The target is a DUF4926 domain-containing protein from Arthrobacter: MSPVTHRITVGDLVRVARPTVIEGTDYTDRRGTVMRERFDVRGFTLFVTFPEAGLASDWFHPDELER

The starting binder is a nanobody, numbered sequentially along its chain: QVQLVESGGALVQPGGSLRLSCAASGFTSSITTTRWYRQAPGKEREWVAAIDFDIDFITYEDSVKGRFTISRDDARNTVYLQMNSLKPEDTAVYYCAAFDEYALLRRLLGLPSSHWGQGTQVTVSS

Predicted complex (target, then binder):
């Protein structure tokens, strides 16, 4: 069973499980909380907030995240 | 042609206030997020504040909470950063960055995912 793709939803604590750099900031292995989900023509995506200073919230594909 | 233009940077005394503007033009897709970043001499660029327009979500870096307020013009295309109670440590070049509705897709493809302004200098000094 792969936890990376299984039913991440609002309220979940997640880790950025793939190498991910957004605008010069390394999000890899950072942990955050899913605040929103969106399902539209762009697919299923999750808005994650991070408690660590210096990390802006952003949208992630579920494959980038792990519970 | 896509452009972001920051303005409003100035020299102010500690405790002073400034309002920065980030005016966007030339976008053919919807801007969904605008962020403010800053870079002090000899330091890495750091995130300061963000507004996500799709979900009306506003966030701040801890050191500016309660002092800085991000907002937007209801007519769209301009985002503001109101900076109060300025401290010498706020001295930096301030940049805005805009992310459109395709930003996540571009990032997943390894492409540049945002557009940046040229920056505006804020100096807080006695």
């Amino acid at each position: 069973m792969s936890p990376v793709t299984h039913r991440i939803t609002v309220g979940d604590l997640v880790r950025v499980a793939r190498p991910t750099v957004i605008e010069g900031t390394d999000y890899t292995d950072r942990r955050g909380t899913v605040m929103r989900e969106r399902f539209d023509v762009r697919g299923f995506t999750l808005f994650v907030t991070f408690p660590e200073a210096g990390l802006a919230s952003d949208w992630f594909h579920p494959d980038e995240l792990e519970r | 042609q896509v452009q972001l233009v920051e303005s409003g940077g100035a020299l102010v005394q500690p405790g002073g206030s400034l309002r920065l503007s980030c005016a966007a033009s030339g976008f053919t897709s919807s801007i969904t997020t605008t962020r403010w970043y800053r870079q002090a001499p000899g330091k890495e660029r750091e995130w300061v504040a963000a507004i996500d327009f799709d979900i009306d979500f506003i966030t701040y870096e801890d050191s500016v909470k309660g002092r800085f307020t991000i907002s937007r013009d209801d007519a769209r295309n301009t985002v503001y950063l109101q900076m109060n109670s300025l401290k010498p440590e706020d001295t930096a070049v301030y940049y805005c960055a805009a992310f459109d509705e395709y930003a996540l897709l571009r990032r997943l493809l390894g492409l540049p995912s945002s557009h940046w302004g040229q920056g505006t200098q804020v100096t807080v000094s006695s």

Every structure and binding outcome here is a computed prediction, with no measurement behind it.

Q: The binder's D52 hydrogen-bonds to target W59, and its S114 to target E23. Its R107, in CDR3, lies against target I22, hydrogen-bonds to the W59 backbone and forms a salt bridge with E64. What do D52T, R107K and S114M do together?

A: Predicted affinity falls sharply, so the starting design remains the running best. No reliable pose emerges, and the blame cannot be divided among the substitutions.

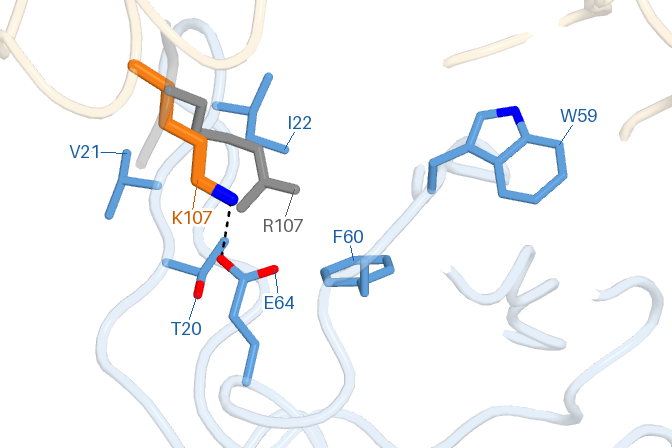
R107K near target I22, W59 and E64, with the old side chain gray, the new one orange and target residues blue. Dashes in these pictures mark polar contacts in a single prediction; only those that persist from model to model count as bonds in the text.

Q: In CDR1, R35 touches target A56, hydrogen-bonds to the S57 backbone and pairs with D58. What if R35L accompanies R107K?

A: The variant is predicted to bind far worse, and its placement is uncertain. Leucine cannot form a salt bridge, and lysine keeps arginine's charge without its broad hydrogen-bonding head. Either could matter.

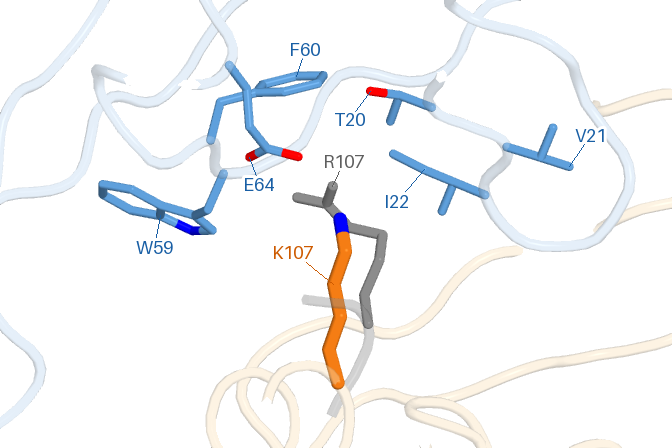
R107K beside target I22, W59 and E64.

Q: I55, in CDR2, rests on target R36, F47 and W59, while L108, in CDR3, touches target E64. How do I55L, R107G and L108F fare?

A: Computed binding goes down steeply, leaving no dependable complex. Glycine removes the whole R107 side chain, a plausible cause, though the reshaped hydrophobic residues may contribute.

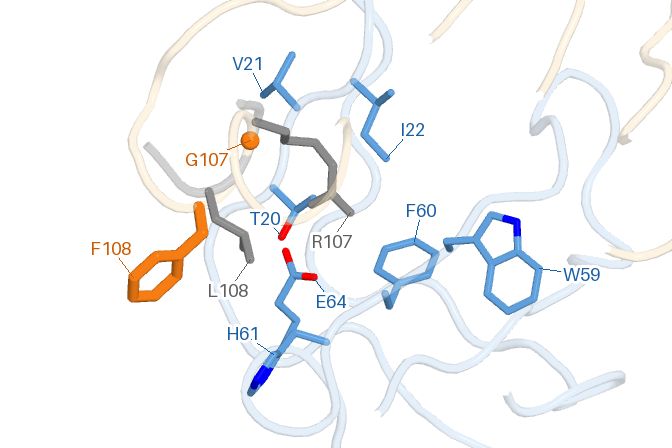
R107G and L108F with target I22, W59, H61 and E64.

Q: T32, in CDR1, has no lasting contact with the target, and the binder's L108 leans on target E64. What follows from T32V and L108R?

A: This step is predicted to be roughly neutral and is not kept. V32 grazes target R42, which gains a salt bridge to binder D54. R108 lies against target H61 and pairs with D63 and E64. The contacts do not explain why these added bridges bring no clear gain.

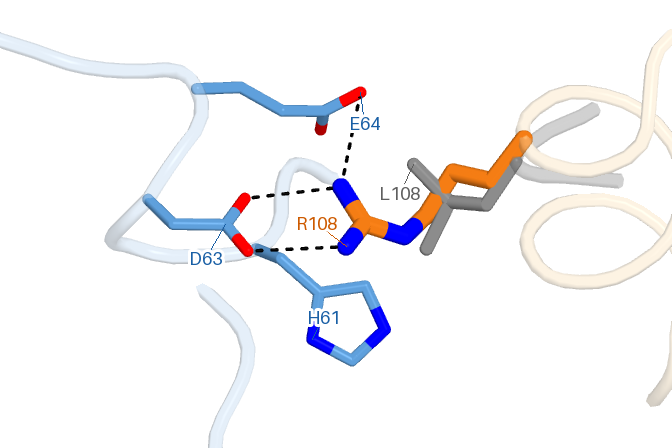
L108R with target H61, D63 and E64.

Q: L104, in CDR3, nestles against target T45, W59 and F60. What does L104Y do?

A: Predicted affinity is much lower, with no trustworthy pose. This largely hydrophobic site probably lacks room for tyrosine's ring and hydroxyl.

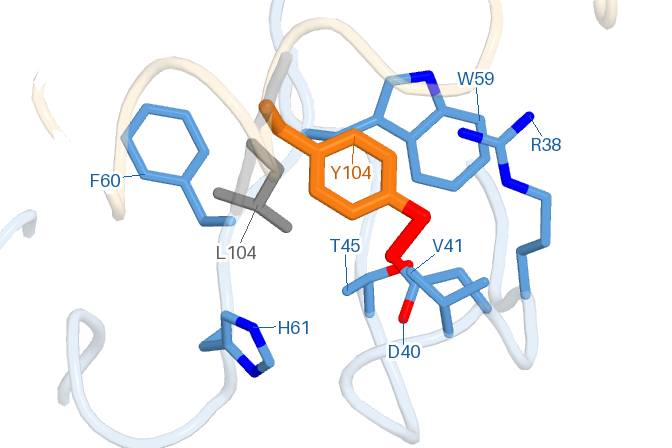
L104Y among target T45, W59, F60 and H61.

Q: Binder T32 still lacks a steady partner, and binder L108 still touches target E64. What about T32D with L108R?

A: Predicted affinity rises, and both substitutions enter the running best. D32 forms salt bridges with target R38 and R42. R108 again engages target H61, D63 and E64, despite the like charge of target R18 nearby. Since L108R was neutral alongside valine, aspartate makes the difference here, probably by complementing the target's arginines.

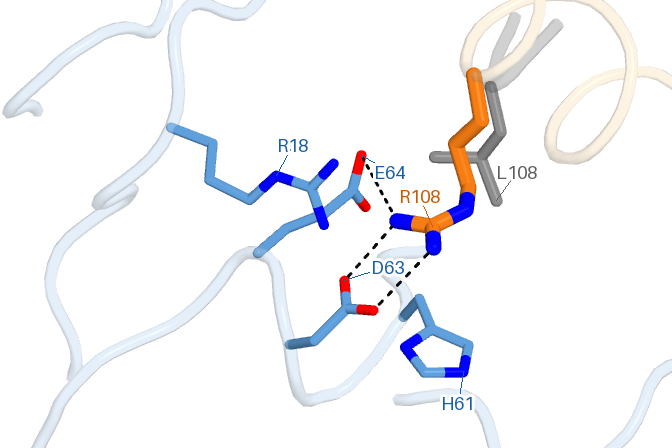
L108R with target R18, H61, D63 and E64.

Q: On this new background, binder R107 still holds target I22, the W59 backbone and E64. How does R107Y fare?

A: It is predicted to be strongly deleterious, and no clear binding mode appears. Tyrosine offers packing surface but no positive charge. Arginine's charge and hydrogen-bonding geometry likely count for more than bulk.

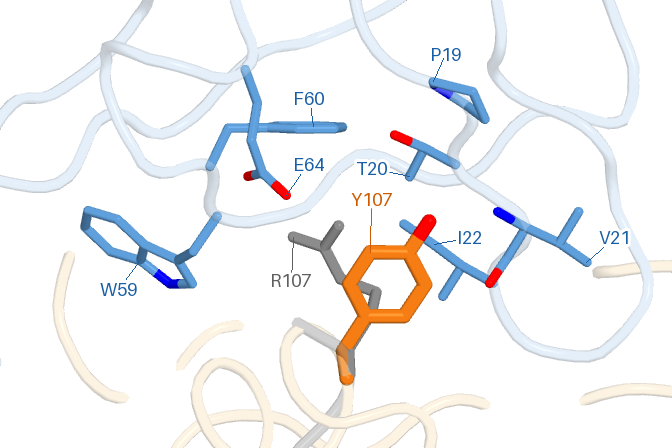
R107Y near target I22, W59 and E64.

Q: Binder R35 pairs with target D58, while binder I55 and L104 both touch target W59. What comes of R35N, I55V and L104G?

A: The design is predicted to bind much worse and cannot be placed with confidence. Each side chain shrinks, so lost charge pairing and lost packing are both possible reasons.

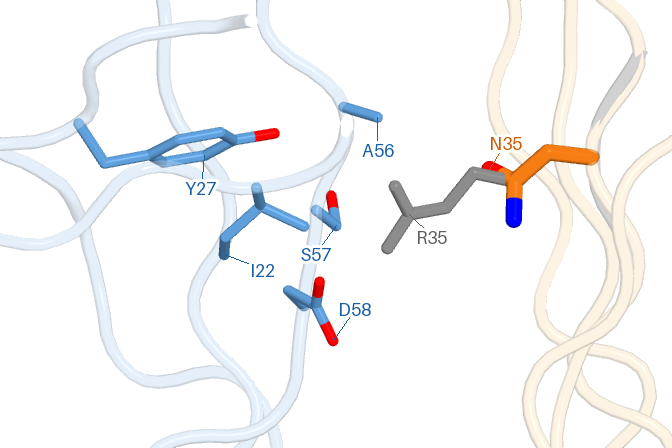
R35N with target A56, S57 and D58.

Q: D52, in CDR2, touches target F47 and hydrogen-bonds to W59. In CDR3, L104 sits on target T45, W59 and F60, and L111 has no steady partner. What do D52F, L104A and L111D produce?

A: Computed binding goes far down. F52 lies against target F47, D58 and W59 without the hydrogen bond, A104 only brushes the target, and D111 stays unengaged. Binder Y37 picks up target E23, but binder R35 and R45 lose their hydrogen bonds to the target backbone. The new packing apparently cannot repay these losses.

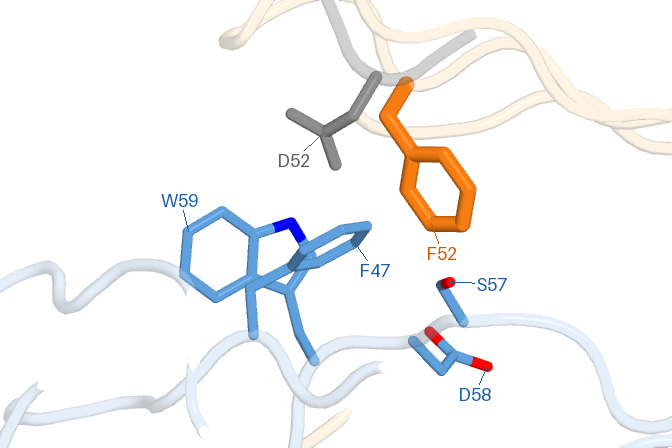
D52F beside target F47, D58 and W59.

Q: F99, in CDR3, rests against target E23. What if F99P accompanies D52F and L104A instead?

A: Again predicted affinity falls a long way. F52 spreads over target F47 and S57 through W59, but P99 and A104 scarcely reach the target. Binder R35 and Y37 take up target E23, while in the framework R45 releases it and W47 leaves target L55. The shared D52F and L104A are suspects, though neither is isolated.

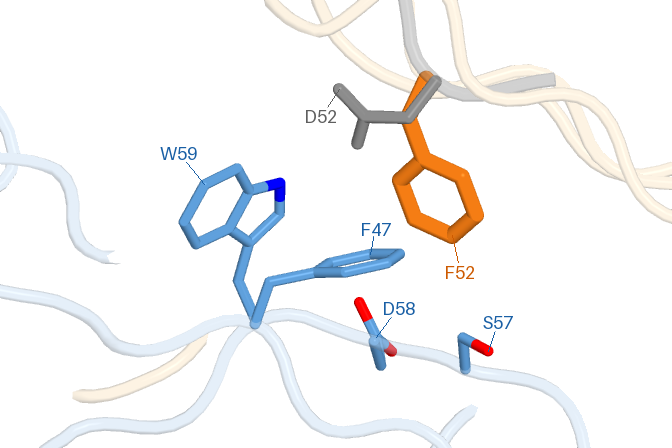
D52F with target F47, S57, D58 and W59.

Q: S114, late in CDR3, touches and hydrogen-bonds to target E23. What is the effect of S114H?

A: Predicted affinity is far lower, and the pose becomes uncertain. Binder F99, S113 and W116 also gather around E23, so a histidine ring may crowd the site.

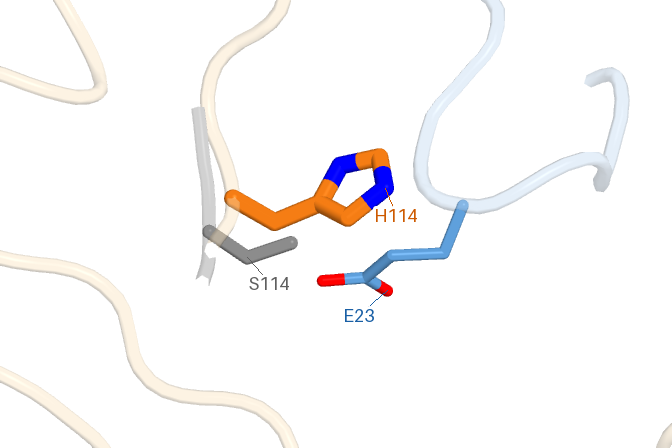
S114H next to target E23.

Q: Return to binder R107, spanning target I22, W59 and E64. What does R107N do?

A: This step is predicted to be highly deleterious, with no credible complex. Asparagine can hydrogen-bond but is short and neutral. Together with tyrosine, it suggests that the site needs both reach and positive charge.

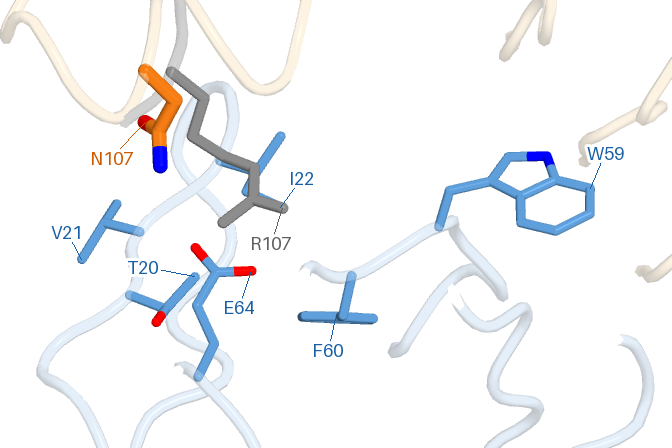
R107N near target I22, W59 and E64.

Q: Binder S114 still offers its hydroxyl to target E23. What happens with S114A?

A: The variant is predicted to bind better and becomes the running best. A114 still touches target E23 and now hydrogen-bonds to it through backbone, and binder S113 gains a backbone bond too. Unlike histidine, a small methyl group may let the loop settle closely around the glutamate.

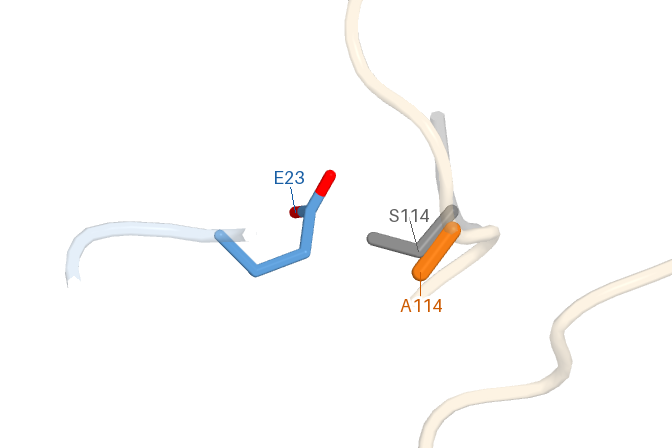
S114A next to target E23.

Q: In CDR3, E101 lies against target R42, R106 has no stable contact, and P112 skims target E23. How do E101R, R106L and P112H fare?

A: Computed binding goes up, and all three are carried forward. R101 makes a backbone hydrogen bond with target R42 despite their like charges, L106 stays unengaged, and H112 only skims E23. Target R42 also gains packing from binder Y102 and a salt bridge from binder D54. A better-seated R42 may outweigh the repulsion, but no single substitution can claim the gain.

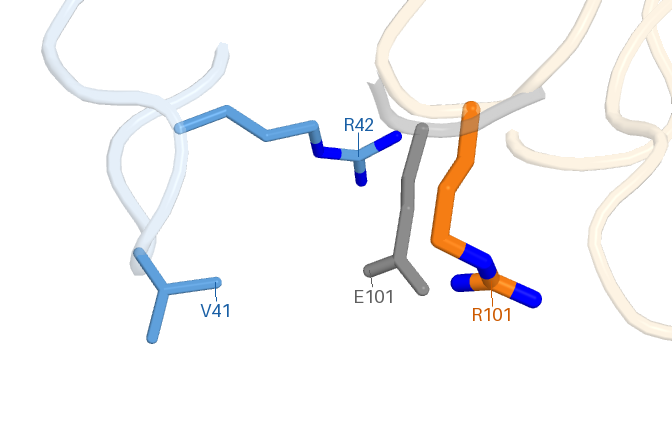
E101R with target V41 and R42.

Q: Binder D52 hydrogen-bonds to target W59, and binder A114 sits against target E23. What do D52F and A114S do?

A: Predicted affinity falls heavily. F52 touches target F47 and W59 but cannot make the hydrogen bond, and S114 trades the backbone bond to E23 for a side-chain one. Binder R35 loses target A56 and S57, and binder I55 loses target R36. The ring may displace its neighbours, though undoing S114A probably costs something too.

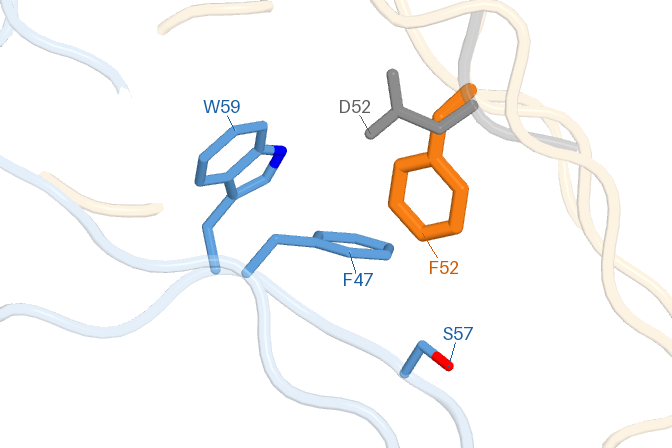
D52F beside target F47, S57 and W59.

Q: D54, in CDR2, pairs with target R38 and R42. Binder F99 touches target E23, and binder R107 spans target I22, W59 and E64. What results from D54T, F99V and R107F?

A: The combination is predicted to bind far worse and yields no reliable pose. Removing charged partners from both a basic and an acidic patch of the target is a likely reason, and the smaller valine may add to it.

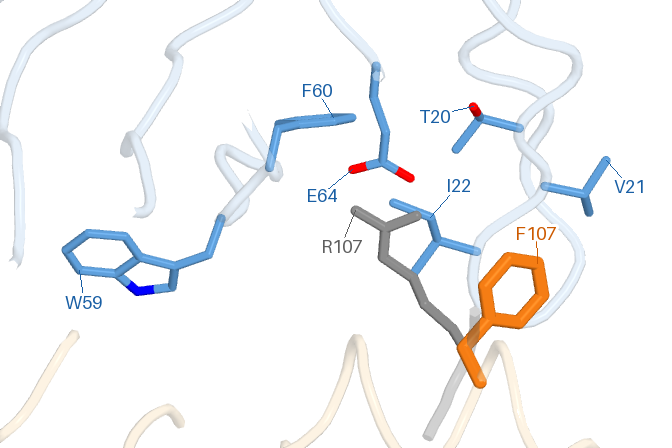
R107F near target I22, W59 and E64.

The overall best carries T32D, E101R, R106L, L108R, P112H and S114A, and is predicted to bind far better than the start, in a confidently modelled pose: QVQLVESGGALVQPGGSLRLSCAASGFTSSIDTTRWYRQAPGKEREWVAAIDFDIDFITYEDSVKGRFTISRDDARNTVYLQMNSLKPEDTAVYYCAAFDRYALLLRRLGLHSAHWGQGTQVTVSS

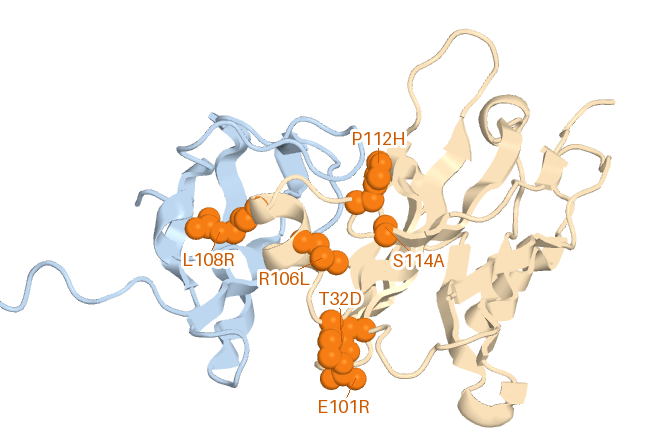
The final complex, with the target pale blue, the binder pale orange and side chains that differ from the start as orange spheres.

For this target, the predictions favor a binder that matches its charged patches: aspartates at 32 and 54 facing the target's R38 and R42 patch, arginine at 35 for target D58, and arginines at 107 and 108 for the patch at target D63 and E64. Binder R107 looks especially important, since every variant replacing it has much lower predicted affinity.

They also favor a snug hydrophobic centre, with binder L104 on target W59 and F60, binder I55 and F57 around target F47, and framework W47 over target G54 to A56, while binder D52 hydrogen-bonds to W59. Around target E23, they prefer a small alanine at 114, alongside the retained binder F99, S113 and W116.

The predictions argue against replacing R107 and against bulky rings at 104 or 114. Less certainly, because these substitutions come only in combinations, they disfavor phenylalanine at 52, shrinking L104, and removing the charge at 35 or 54.